# Reshaping a minibinder for a DUF3577 protein

Target, a DUF3577 domain-containing protein from Betaproteobacteria: MSESSQASSQPSYFNLHVEGVGYLNRVRTVKPKKGQEFLACTVAALRGSDSDVSYTKFDCRVSGADAQAIVKRLENDVAADKSVIIGFRIADIYPEMFTFEKGDRKGQPGVSIKGRLLRIKFAKVNGEPIDVPQPARAEEHESVPF

Starting binder, 65 residues: QSEAFLRALAKRMTKMVLDWFKDEADRGLAPPGVDTSPAALEARAIRMGENRAKELAEYIDEFNQ

Predicted starting complex, target first:
Amino acid sequence: MSESSQASSQPSYFNLHVEGVGYLNRVRTVKPKKGQEFLACTVAALRGSDSDVSYTKFDCRVSGADAQAIVKRLENDVAADKSVIIGFRIADIYPEMFTFEKGDRKGQPGVSIKGRLLRIKFAKVNGEPIDVPQPARAEEHESVPF
Amino acid sequence: QSEAFLRALAKRMTKMVLDWFKDEADRGLAPPGVDTSPAALEARAIRMGENRAKELAEYIDEFNQ
Repeated sequence: MSESSQASSQPSYFNLHVEGVGYLNRVRTVKPKKGQEFLACTVAALRGSDSDVSYTKFDCRVSGADAQAIVKRLENDVAADKSVIIGFRIADIYPEMFTFEKGDRKGQPGVSIKGRLLRIKFAKVNGEPIDVPQPARAEEHESVPF
Repeated sequence: QSEAFLRALAKRMTKMVLDWFKDEADRGLAPPGVDTSPAALEARAIRMGENRAKELAEYIDEFNQ
């Protein structure tokens, strides 16, 4: 099979991915009226530079067994206001409108960026690294076709 | 990392955390029982901002190796 050709035996993913470093916030289990419960979190993705840092929030459903295990492991650390920094891959982002429910912005529209937290590449809790499994095979076919 | 660099980073991290807490409160997403008064949010944000600044500074040092 040529390196330049598509692998016909694999599903075709469009791989709309955002990768970066950020803080893990607001880990919780969501229990919908219908369907299975799922793990959710917010990623405050660092934007800019170390001299002019800002962030972009991603409201994520946690996807994939490895990411779910890691986020679940970190849930209590996040709830205790510990600093949890992660390297992340978030997939399939899209905007969703909401209305502020309280405060001086009550009734005003806001935008949430939704996505699926696909992978946690590394994690630290208050500066101490935790074990993050590497993929059993180095090749992941959700990434770049080539 | 210089002391001035860490102090400036801590101030930025604190502002980011405070903005995030305010957004949660204004969206009605604060967990039950969490004190969302401005003073309580600021106190939490200062503590978290200092910890995040230390952690980020260490990450930046590792990245630049």

The site is a surface of strands edged by loops. The binder's first helix lies across target Val53, Ser54 and Tyr55 and reaches a charged region containing target Lys57, Asp59 and Arg105. Its second helix meets target Tyr23, Leu46, Asp81 and the loop around Asn126. All structures and binding effects described here are computed, not measured.

Each trial alters the parent, meaning the best design so far, and is compared with it.

## Trial 1: L9M and R27P

According to the prediction, L9M with R27P makes the binder worse at holding the target. In the first helix, Met9 fits more closely against target Asp50 and Val53. Pro27, however, gives up arginine's salt bridge to target Asp59 and its packing against Phe98 and Phe100. Proline also disturbs helices, making it the likelier culprit, though neither substitution is tested alone.

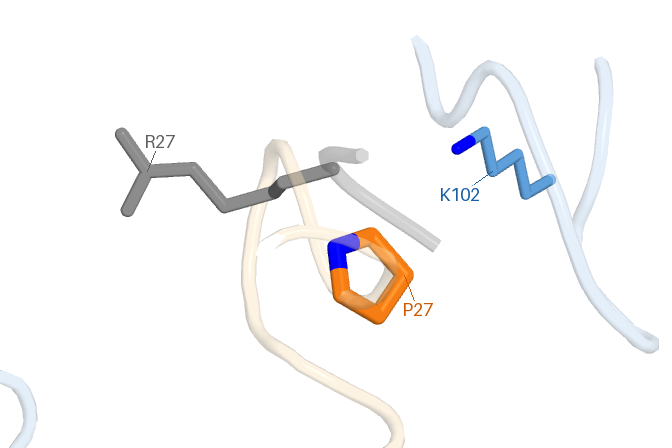
R27P near target Lys102, with the old binder overlaid on the new pose, the old side chain gray, the new one orange and the target blue. Only one of the repeated predictions is pictured each time, with dashes for its possible hydrogen bonds; only those that persist from model to model count as bonds in the text.

## Trial 2: D19M

When D19M is modeled, the complex is essentially unaffected, so the parent stays. Aspartate and methionine both merely graze target Tyr55 from the first helix. A new salt bridge from binder Lys22 to target Asp104 brings no evident benefit.

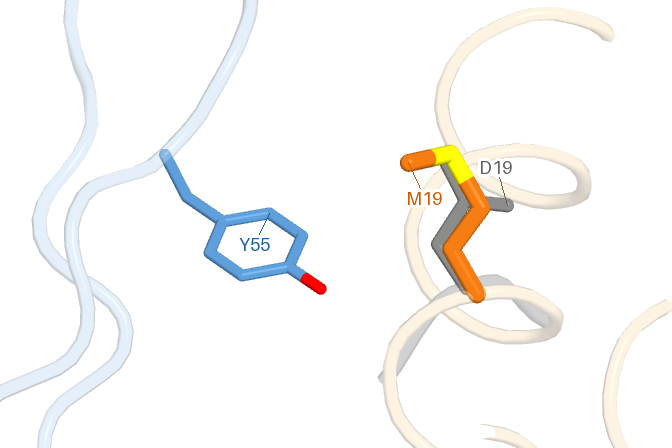
D19M beside target Tyr55.

## Trial 3: M48N and R52M

Carrying M48N and R52M, the binder forms a predicted interaction that roughly matches the parent's, and neither is kept. In the second helix, Asn48 replaces packing against target Asp81 with a hydrogen bond. Met52 loses arginine's hydrogen bond to target Asn25 but retains the packing and backbone hydrogen bond with Tyr23. Gains and losses may cancel.

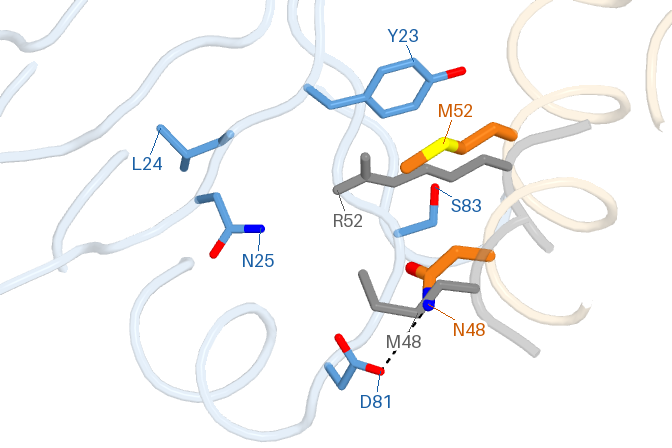
R52M and M48N among target Tyr23, Asn25, Asp81 and Ser83.

## Trial 4: R52L

With R52L, the binder is expected to bind less strongly. Leu52 rests against target Tyr23, Ser83 and Ile85, but the hydrogen bonds to Tyr23 and Asn25 both disappear. Since the tolerated Met52 variant keeps the backbone bond to Tyr23, that bond may be the more important one.

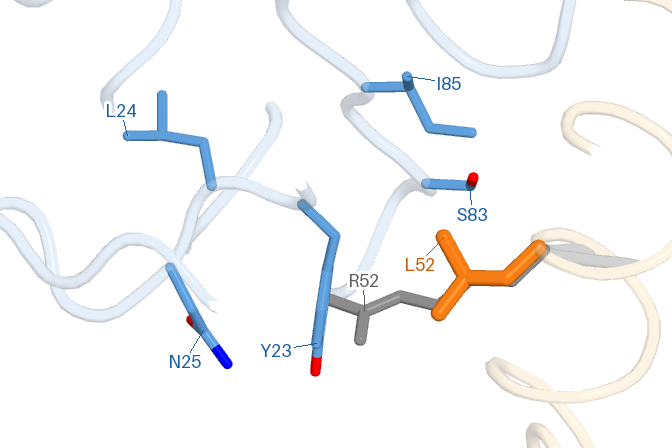
R52L with target Tyr23, Asn25, Ser83 and Ile85.

## Trial 5: D26S

The modeled interaction of the D26S variant loses strength against the parent. Binder Asp26, near the end of the first helix, forms a salt bridge with target Arg105 and backbone hydrogen bonds with Glu101 and Lys102. Serine, short and uncharged, only brushes this target loop, which probably explains the decline.

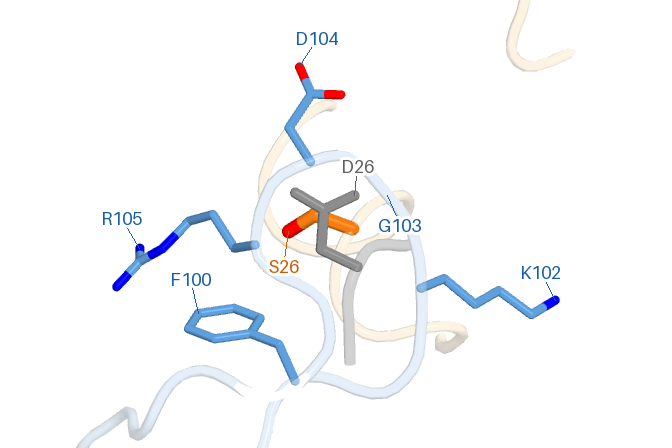
D26S beside target Phe100, Lys102 and Arg105.

## Trial 6: R27F and E62K

The variant with R27F and E62K is predicted to bind far worse. It cannot be placed reliably on the target, so its contacts are unknown. In the parent, Arg27 pairs with target Asp59, and Glu62, in the second helix, with target Lys124. Removing one charge and reversing the other plausibly loosens both helices.

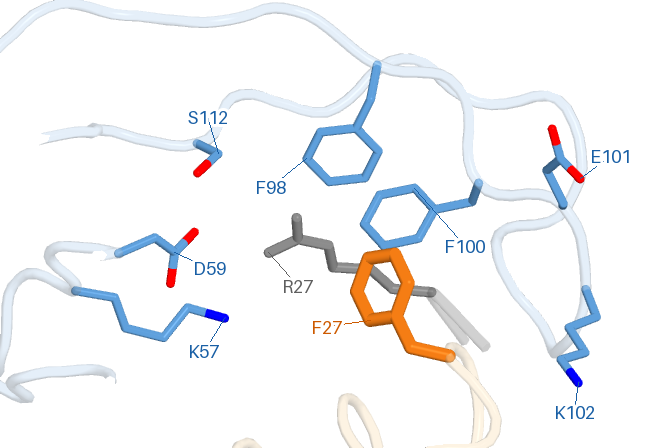
R27F with target Lys57, Asp59, Phe98 and Phe100.

## Trial 7: M48H

According to the prediction, M48H weakens the binder's hold. His48 stays against target Asp81 and adds a hydrogen bond to it, so the local contacts do not explain the result. The cost may lie further along the helix, where binder Arg52 loses its bond to target Asn25 and binder Glu55 its packing against target Ser83.

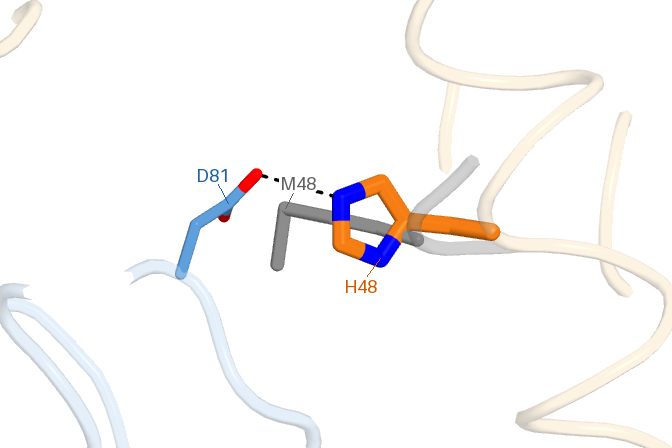
M48H beside target Asp81.

## Trial 8: F5R and D26Y

When F5R and D26Y are modeled, the complex is greatly destabilized. Early in the first helix, Arg5 turns a packing contact with target Asp50 into a salt bridge. Tyr26 keeps the backbone bonds to the target loop, but target Arg105 loses its bridges to binder positions 26 and 23. That loss may outweigh the new charge pair.

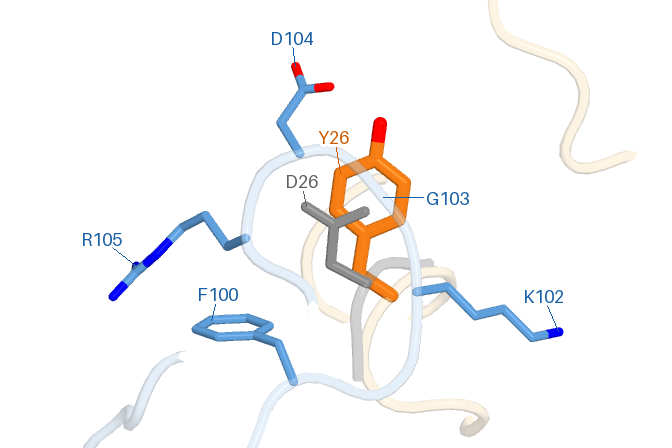
D26Y near target Phe100, Lys102, Gly103 and Arg105.

## Trial 9: D26H

Carrying D26H, the binder forms a computed interaction weaker than the parent's. His26 preserves the backbone bonds to target Glu101 and Lys102 and still lies against Phe100, but no longer pairs with Arg105. With nothing else substituted, this suggests that fitting the loop is insufficient and that the negative charge matters.

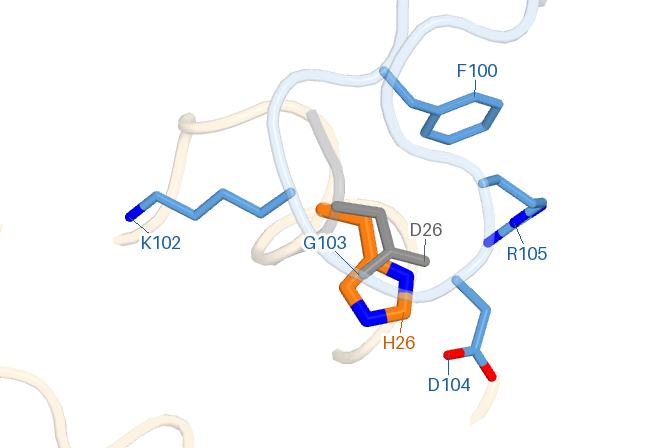
D26H with target Phe100, Lys102, Gly103 and Arg105.

## Trial 10: M16L and E24D

With M16L and E24D, the binder is expected to bind more strongly, and this variant becomes the parent. In the first helix, Leu16 covers target Val53, Ser54 and Tyr55 as methionine did, while the shorter Asp24 loses a salt bridge to target Arg26. Nearby, binder Arg12 gains a hydrogen bond to target Ser54, and binder Met13 shifts from target Val53 to Tyr55. The less flexible leucine may seat the helix better, but this trial cannot apportion the credit.

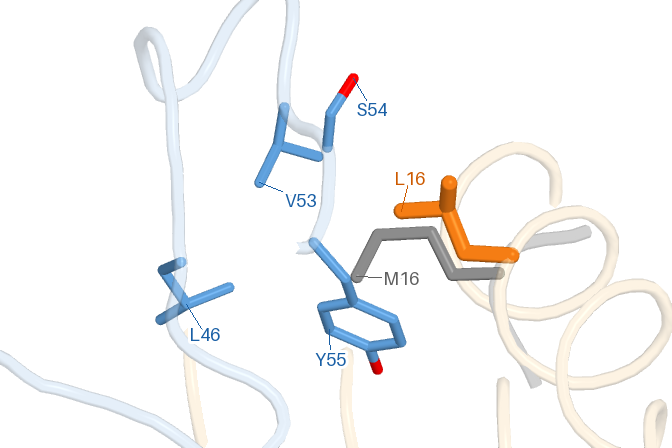
M16L among target Leu46, Val53, Ser54 and Tyr55.

## Trial 11: D26N and E55M

With D26N and E55M, the predicted interaction loses strength against the new parent. Asn26 keeps aspartate's shape and backbone bonds but lacks its bridge to target Arg105. In the second helix, Met55 still contacts target Ser83, Ile85 and Asn126, but forfeits glutamate's hydrogen bonds to Ser83 and the backbone of Asn126 and Gly127. Either polar loss could be responsible.

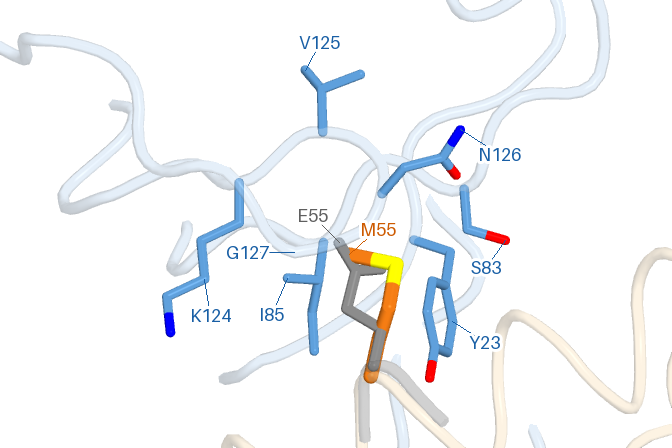
E55M with target Ser83, Ile85, Lys124 and Asn126.

## Trial 12: E55H

The E55H variant is predicted to bind better and becomes the parent. His55 nestles against target Ser83, Asn126 and Gly127, keeping only the bond to the Gly127 backbone out of glutamate's hydrogen bonds. Binder Asn51 now bonds to target Asn126. A compact polar ring may suit this loop by combining packing with hydrogen bonding while letting a neighbor join in.

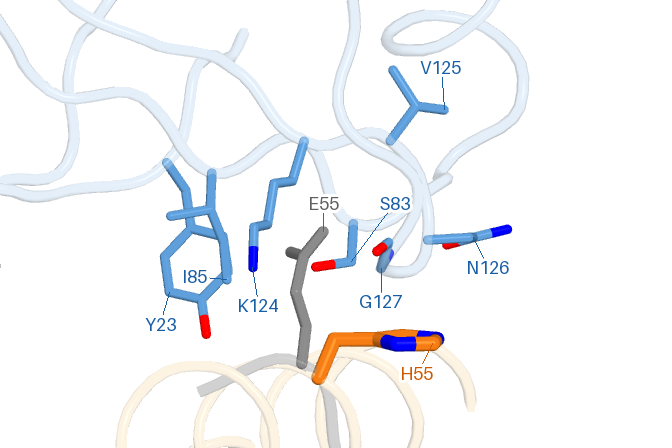
E55H beside target Ser83, Asn126 and Gly127.

## Trial 13: W20M

According to the prediction, W20M makes the binder better at holding the target, and it is carried forward. In this parent's first helix, Trp20 lies against target Asn25 alone, whereas Met20 also reaches target Lys57. A slender, flexible chain may fit between these polar residues more easily than a rigid indole ring.

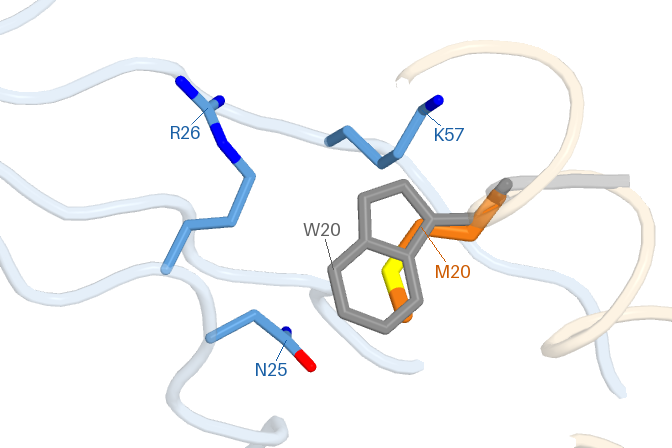
W20M with target Asn25, Arg26 and Lys57.

## Trial 14: V17M and L56Y

When V17M and L56Y are modeled, the complex is destabilized. Met17, in the first helix, makes fuller contact with target Tyr55. In the second, Tyr56 exchanges leucine's hydrophobic partner, target Leu46, for Asp50, and binder Arg52 loses its backbone bond to target Tyr23. Added bulk at either position may displace the binder.

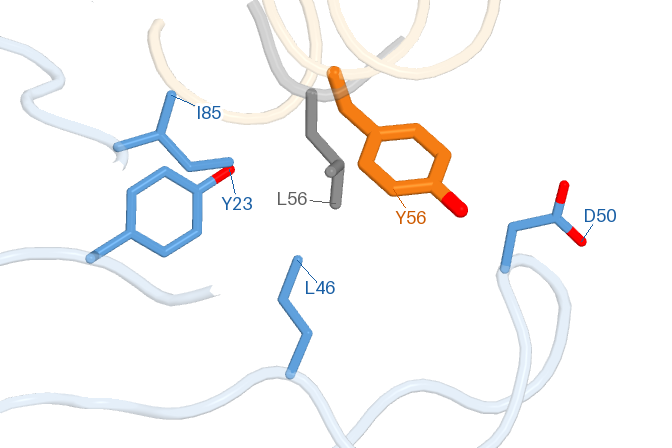
L56Y among target Tyr23, Leu46, Asp50 and Ile85.

## Trial 15: L56I and E62Y

Carrying L56I and E62Y, the binder forms a weaker predicted interaction than the parent does. Ile56 preserves the contact with target Leu46, but Tyr62 loses the salt bridge to target Lys124 and finds no lasting partner. The missing charge pair is the likelier cause, although isoleucine's branching may also suit the helix less well.

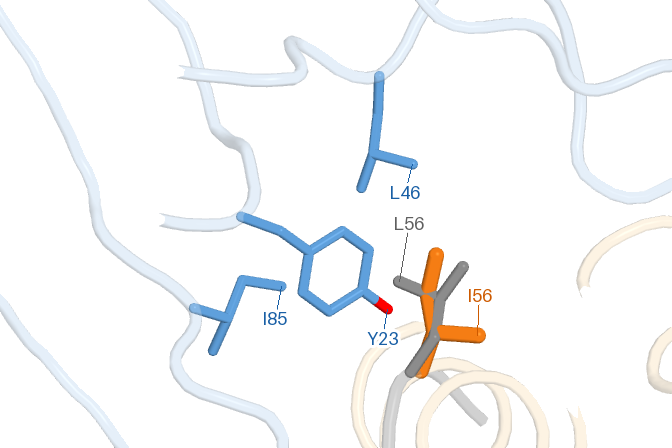
L56I near target Tyr23, Leu46 and Ile85.

## Trial 16: D24E

With D24E, the binder is expected to bind about as strongly, so the parent keeps Asp24. The restored glutamate leans against target Arg26, which aspartate hardly reaches, without recovering the salt bridge. This indifference suggests that M16L supplies the gain in trial 10, although the surrounding sequence has since changed.

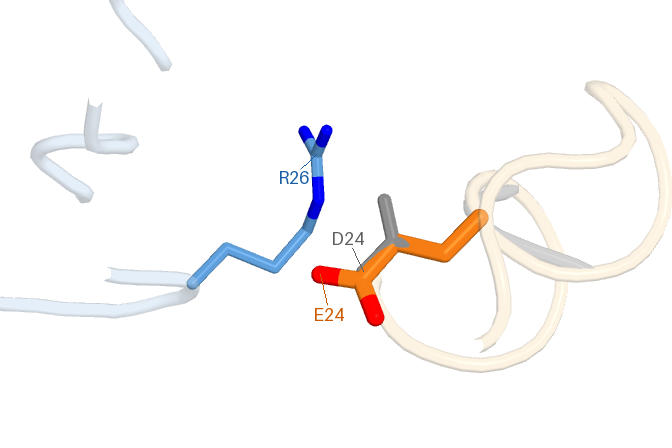
D24E beside target Arg26.

## The resulting design

The best design is the variant from trial 13. It carries M16L, W20M, E24D and E55H and is predicted to bind far better than the start, with a confidently modeled interface.

Final sequence: QSEAFLRALAKRMTKLVLDMFKDDADRGLAPPGVDTSPAALEARAIRMGENRAKHLAEYIDEFNQ

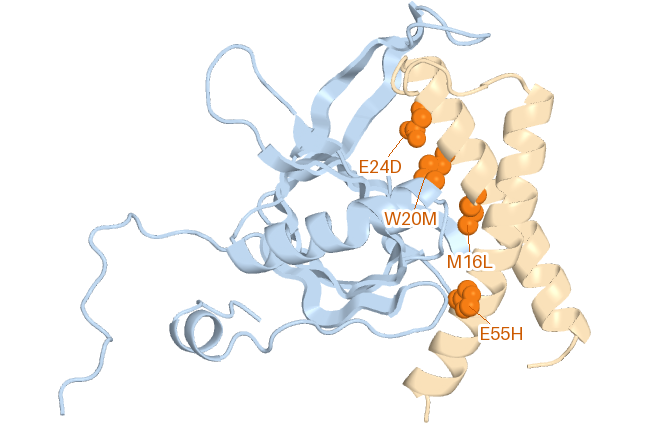
The whole final complex, with the target pale blue, the binder pale orange and side chains that differ from the start as orange spheres.

## What this target wants from a binder

On the first helix, the predictions favor medium-sized hydrophobic side chains: Leu16 over target Val53 and Tyr55, and Met20 against target Asn25 and Lys57. They favor aspartate at position 26, where it joins binder Asp23 in pairing with target Arg105, and probably Arg27 opposite target Asp59. Positions 19 and 24 tolerate the alternatives tried.

On the second helix, they favor histidine at position 55 beside target Asn126 and Gly127, and a residue at 52 that preserves the backbone bond to target Tyr23. Paired substitutions also point, less certainly, to Leu56 against target Leu46 and Glu62 opposite target Lys124.

The predictions disfavor replacing binder Asp26 with an uncharged residue, or placing histidine at 48 or leucine at 52. Variants that sacrifice the salt bridges at 27 or 62 also fare worse, even when they gain packing elsewhere.